The target was a bacterial response regulator, a member of the protein family that relays signals in two-component systems. Its binding site combined a partly polar, partly hydrophobic helical surface with the neighboring loops.

Target sequence: MPHLSSMDSTRRSYIAIIDDDESVCRSMSRLLRAAHLHPVSYPSAEALLTDTKRPKFDCLVLDIQLPGMSGLDLRRRLSAFKDATPVVFITAHDDPEMRSQAEASGCAGYFRKTDSGAEVLAAIRRTIGVDDPERSKSGERPVADLRMSKAPPRKPG

Starting minibinder, 63 residues: QKSDWYFAFMFTEAVEKFRKKFGDTEETKKYEKALKKYLESDDDEDDDEYARLYLEIEKIISQ

All structures were generated by computer, and effects on binding were predicted from them rather than measured.

In the starting model, binder Trp5, Tyr6 and Phe7 began the first helix and made backbone hydrogen bonds to target Ser23 or Ser27, while binder Phe9 rested on target Thr114. The binder's Asp4 and Asp48 formed salt bridges with target Arg30 and Arg33, respectively. Its third helix laid Ala51, Tyr54, Leu55 and Glu58 across target Leu31, Gly117, Ala118 and Leu121. Each design was made by mutating the best binder so far, the parent, and was compared with it.

The first design combined p.Tyr50Phe and p.Ala51Glu, and its predicted affinity was far lower. Binder Tyr50 had no lasting target contact, whereas Ala51 sat against target Arg30 and Leu31. The variant could not be placed reliably. A longer, charged side chain may fit poorly beside leucine even with an arginine nearby, but the two mutations were not separated.

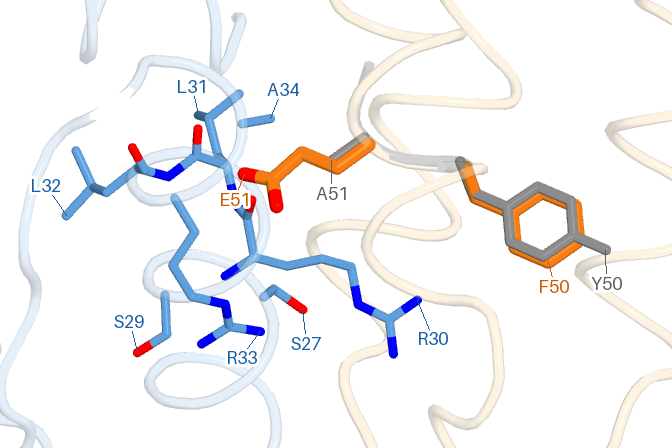
Binder mutations p.Ala51Glu and p.Tyr50Phe, with old side chains gray, new ones orange, and target residues including Arg30, Leu31 and Ala34 blue. Dashes in these pictures mark polar contacts in a single prediction; only those that persist from model to model count as bonds in the text.

The calculation strongly disfavored p.Trp5Arg, p.Met10Ala, p.Tyr38Ala and p.Asp43Gln together. Binder Trp5 had lain against target Ser23, while the other three residues only grazed the target. No dependable complex emerged, so the loss of aromatic packing was just one possible cause.

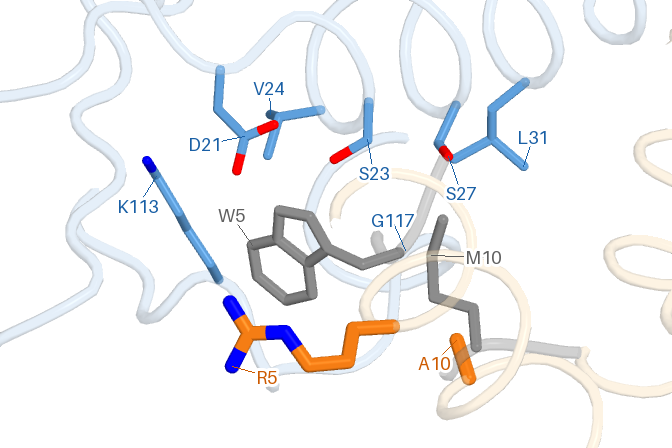
Mutations p.Trp5Arg and p.Met10Ala with target Asp21, Ser23, Ser27 and Leu31.

With p.Asp4Glu, p.Phe7Leu, p.Met10Gln and p.Asp47Val, predicted affinity was much lower. In the parent, target Arg30 met both the carboxylate of binder Asp4 and the ring of Phe7; binder Met10 and Asp47 were peripheral. Lengthening the acid and removing the ring might have disturbed this arrangement, although the variant's binding mode remained unresolved.

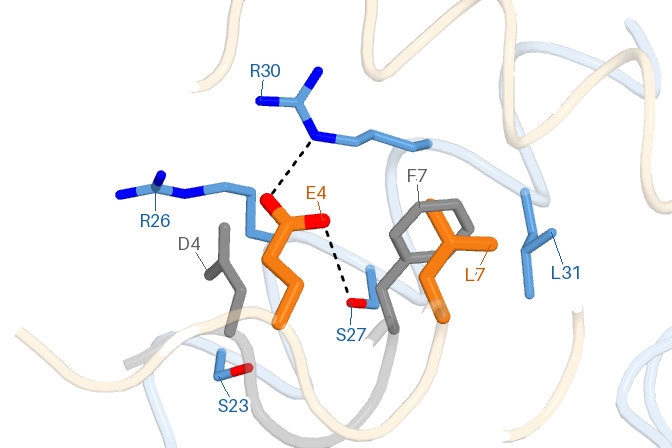
Mutations p.Asp4Glu and p.Phe7Leu with target Arg26, Ser27 and Arg30.

The single mutation p.Ala51Gly left predicted affinity essentially unchanged. The alanine's packing against target Arg30 and Leu31 gave way to glancing contacts with target Arg30 and Ala34. Its methyl group apparently contributed little, and the starting design remained the parent.

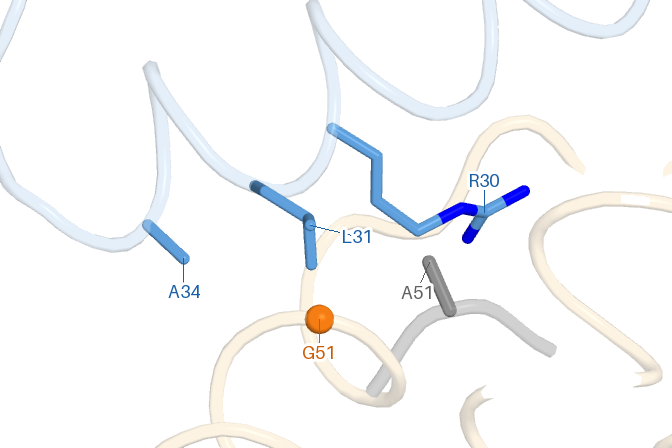
Mutation p.Ala51Gly with target Arg30, Leu31 and Ala34.

Next, p.Leu55Phe was predicted to diminish binding. The binder leucine had nestled against target Leu31 and Leu121, whereas the phenylalanine variant found no convincing position. Both side chains are hydrophobic, which suggested that the larger, rigid ring had an unsuitable shape for this patch.

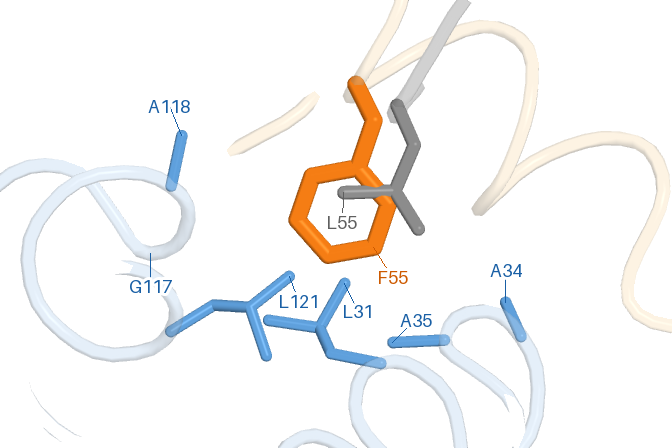
Mutation p.Leu55Phe with target Leu31, Ala118 and Leu121.

The mutation p.Met10Leu was predicted to boost binding. Methionine had brushed target Ser27, Leu31 and Gly117, and leucine made similarly light contact with target Leu31, Lys113 and Asp115. These contacts did not explain the gain, though leucine, less flexible and well suited to helices, may have steadied the binder's first helix. This design became the parent.

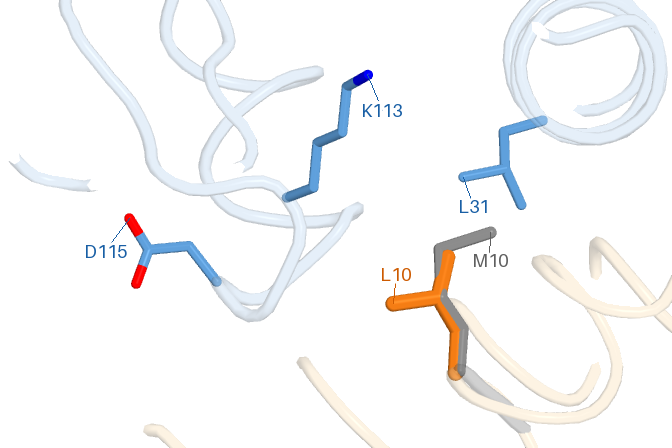
Mutation p.Met10Leu with target Leu31, Lys113 and Asp115.

Adding p.Asp46Glu and p.Lys59Ser gave higher predicted affinity. Neither new residue engaged the target consistently, and a faint contact between binder Lys59 and target Arg135 disappeared. Elsewhere, binder Ser3 regained a backbone hydrogen bond to target Ser23, while binder Asp48 lost its salt bridge to target Arg33 and binder Ala51 its packing against target Leu31. Relief of repulsion between positive charges was conceivable, but the contacts offered no clear cause. Both mutations were carried forward.

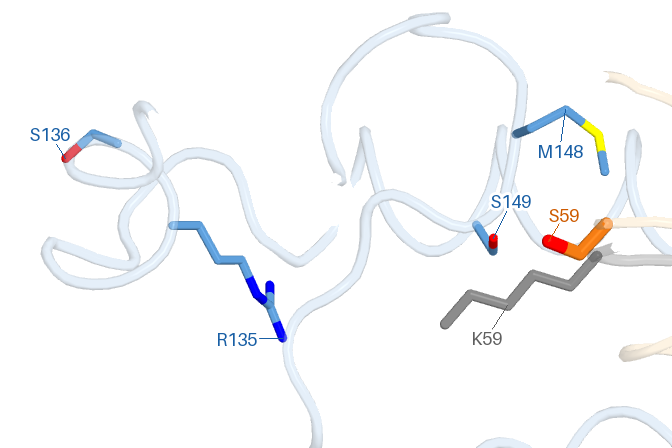
Mutation p.Lys59Ser with target Arg135 and Ser136.

A design bearing p.Ser3Asp, p.Asp43Asn, p.Asp48Arg and p.Glu58Asp was heavily disfavored by the calculation. Binder Ser3 had hydrogen-bonded to target Ser23 and Arg26, and binder Glu58 to target Ser116; binder Asp43 had no regular partner. Binder Asp48 had lain near target Arg30, where an arginine could introduce repulsion. Without a reliable model of the new complex, no single cause could be assigned.

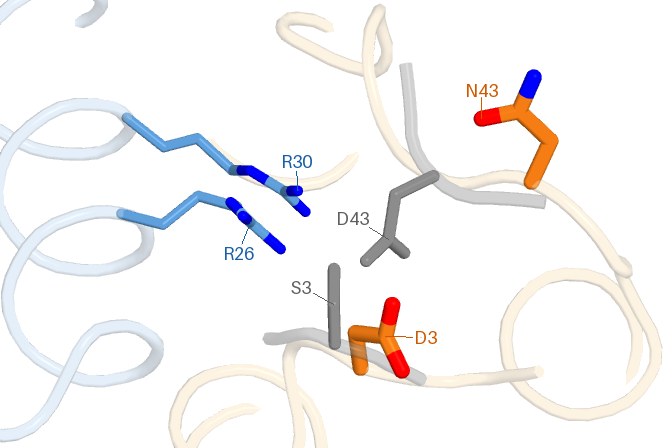
Mutations p.Ser3Asp and p.Asp43Asn with target Arg26 and Arg30.

On its own, p.Tyr54Phe sharply lowered predicted affinity. The ring still lay against target Leu31 and Gly117, but the hydrogen bonds to the backbone of target Gly117 and Ala118 were gone. Backbone groups at the start of a helix often lack partners within it. Because the mutation removed only a hydroxyl, the result pointed to that group as an important anchor.

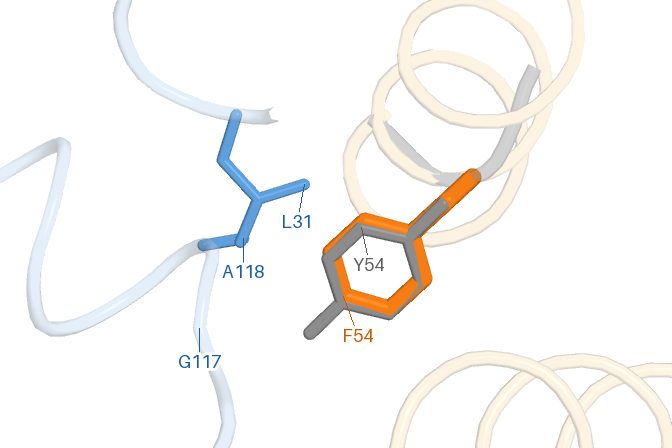
Mutation p.Tyr54Phe with target Leu31, Gly117 and Ala118.

Pairing p.Tyr54Asp with p.Glu58Phe was predicted to diminish binding greatly. Aspartate lacks the ring and reach with which tyrosine had spanned target Leu31 and Gly117, and phenylalanine cannot replace glutamate's hydrogen bond to target Ser116. Either loss could have mattered, and no trustworthy bound arrangement was found.

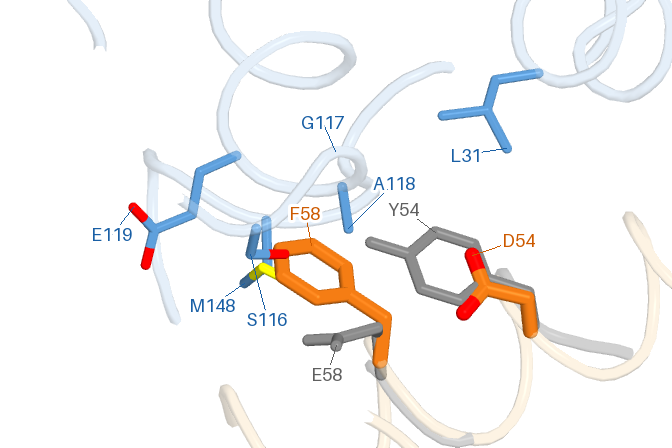
Mutations p.Tyr54Asp and p.Glu58Phe with target Leu31, Ser116, Gly117 and Ala118.

The combination of p.Gln1Pro, p.Glu16Lys, p.Glu26Pro and p.Lys30Glu was favored by the calculation. None of these positions held a steady target contact before or after. The binder shifted, however: its Ser3 lost the backbone hydrogen bond to target Ser23, and its Asp48 now formed a salt bridge with target Arg30. The benefit was presumably indirect, perhaps through backbone stiffening by proline or redistributed surface charge. All four mutations passed into the new parent.

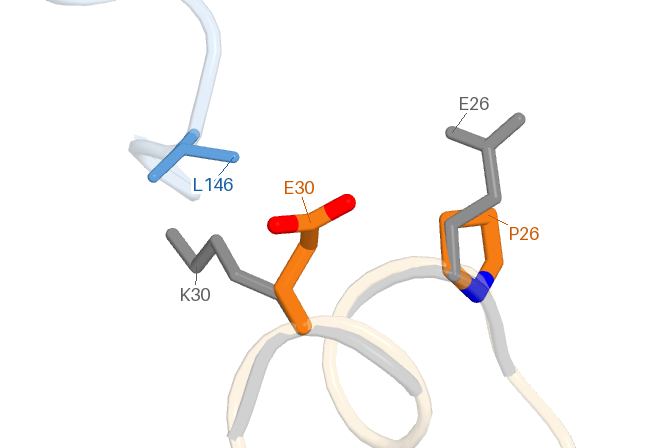
Mutations p.Lys30Glu and p.Glu26Pro with target Leu146.

Predicted affinity fell steeply with p.Glu58Pro. Glutamate had hydrogen-bonded to target Ser116 and leaned on target Ala118; proline kept neither contact. The binder moved, and its Tyr54 picked up a hydrogen bond to target Ser116, evidently without compensating. Proline, which lacks an amide hydrogen, may also have distorted the third helix.

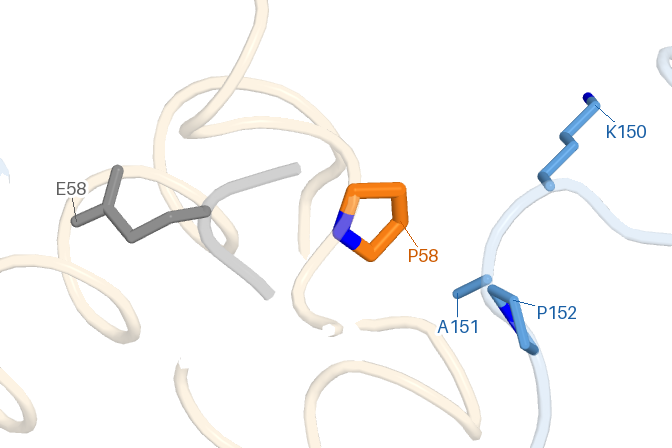
Mutation p.Glu58Pro with target Lys150, Ala151 and Pro152.

Together, p.Phe9Met, p.Glu30Tyr, p.Ala51Arg and p.Leu55Gln gave far lower predicted affinity. Binder Phe9 had packed against target Thr114, binder Ala51 against target Arg30, and binder Leu55 against target Ala118 and Leu121; binder Glu30 had no steady contact. The variant's placement was uncertain. A bulky cation beside arginine and a polar amide on a hydrophobic patch were both plausible liabilities.

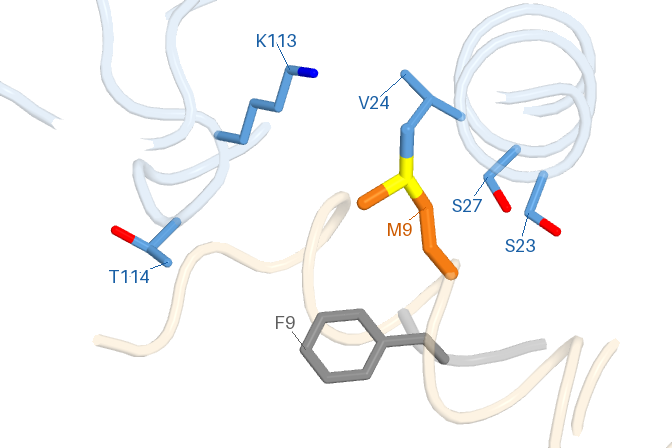
Mutation p.Phe9Met with target Lys113 and Thr114.

The calculation disfavored p.Glu58Asp combined with p.Gln63Leu. Aspartate kept the hydrogen bond to target Ser116 and added others to the backbone of target Gly117 and Ala118, while binder position 63 remained unengaged. The binder shifted, bringing its Leu55 against target Leu31. These richer contacts did not account for the result, although accommodating the shorter acid might have compromised the overall fit.

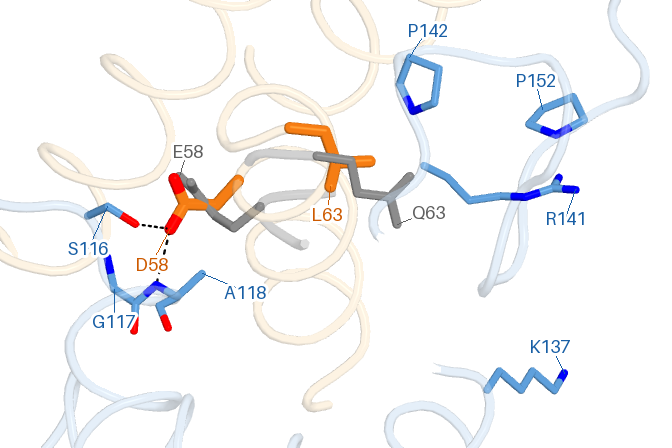
Mutations p.Glu58Asp and p.Gln63Leu with target Ser116, Gly117 and Ala118.

Introducing p.Lys21Met and p.Tyr38Ala was predicted to diminish binding markedly. Binder position 21 had no persistent contact in either form, but Tyr38 had hydrogen-bonded to target Arg30, which alanine could not do. The binder repositioned, with its Leu55 gaining contact with target Leu31. Loss of the tyrosine seemed the likelier cause, though it was never tested alone.

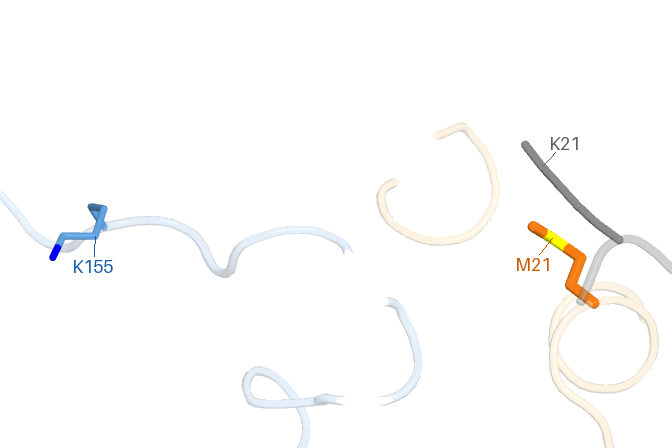
Mutation p.Lys21Met with target Lys155.

For p.Ser3Glu, p.Trp5Asn, p.Tyr31Phe and p.Leu55Val, predicted affinity was much lower. Binder position 3 lost its backbone hydrogen bond to target Arg26. Tryptophan had covered target Asp21 and Ser23 and hydrogen-bonded to the latter, whereas asparagine merely skimmed the surface. Valine scarcely reached target Leu31 and Leu121, and binder position 31 stayed out of contact. As the binder shifted, its Asp4 salt bridge and Phe7 packing with target Arg30 were also lost, suggesting that the disruption spread beyond the mutated sites.

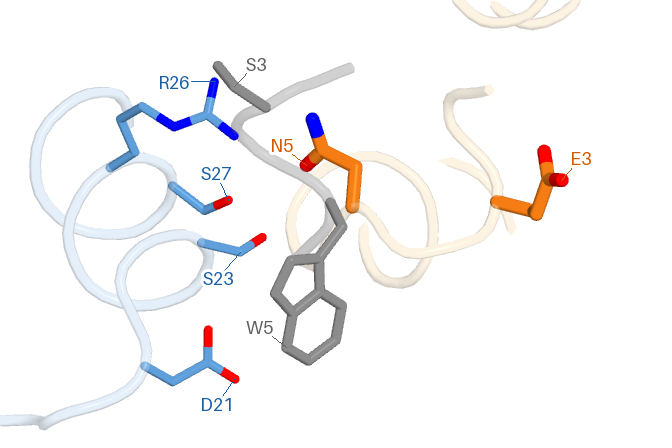
Mutations p.Trp5Asn and p.Ser3Glu with target Asp21, Ser23, Arg26 and Ser27.

The best design overall carried p.Gln1Pro, p.Met10Leu, p.Glu16Lys, p.Glu26Pro, p.Lys30Glu, p.Asp46Glu and p.Lys59Ser. Its interface was modelled with confidence, and its predicted affinity was far higher than that of the starting binder.

Final sequence: PKSDWYFAFLFTEAVKKFRKKFGDTPETKEYEKALKKYLESDDDEEDDEYARLYLEIESIISQ

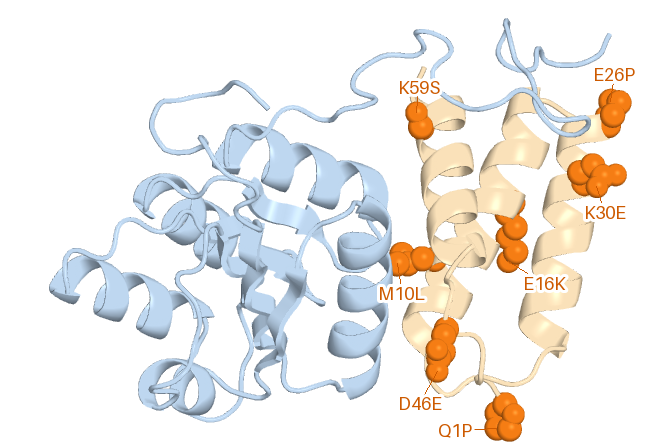
The whole final complex, with the target pale blue, the binder pale orange, and side chains that differ from the start as orange spheres.

The predictions favored a binder that held two neighboring regions of this target. At the first, binder Trp5, Tyr6, Phe7 and Phe9 supplied aromatic packing, with the first three making backbone hydrogen bonds to target Ser23 or Ser27. Alongside them, the binder's acidic Asp4 and Asp48 and hydrogen-bonding Tyr38 surrounded target Arg30. At the second, the clearest preference was for tyrosine at binder position 54, with its ring against target Leu31 and its hydroxyl reaching the backbone of target Gly117. Around it, the favored binder had a small residue at 51, leucine at 55 and, at 58, a glutamate bonded to target Ser116.

The calculation disfavored phenylalanine at binder position 54 or 55 and proline at 58. It also disfavored combinations that put a large charged residue at binder position 51 or removed the aromatic rings at 5, 7, 9 or 38. The predicted gains came from keeping the central side chains intact and changing residues at the edge of the interface or outside it.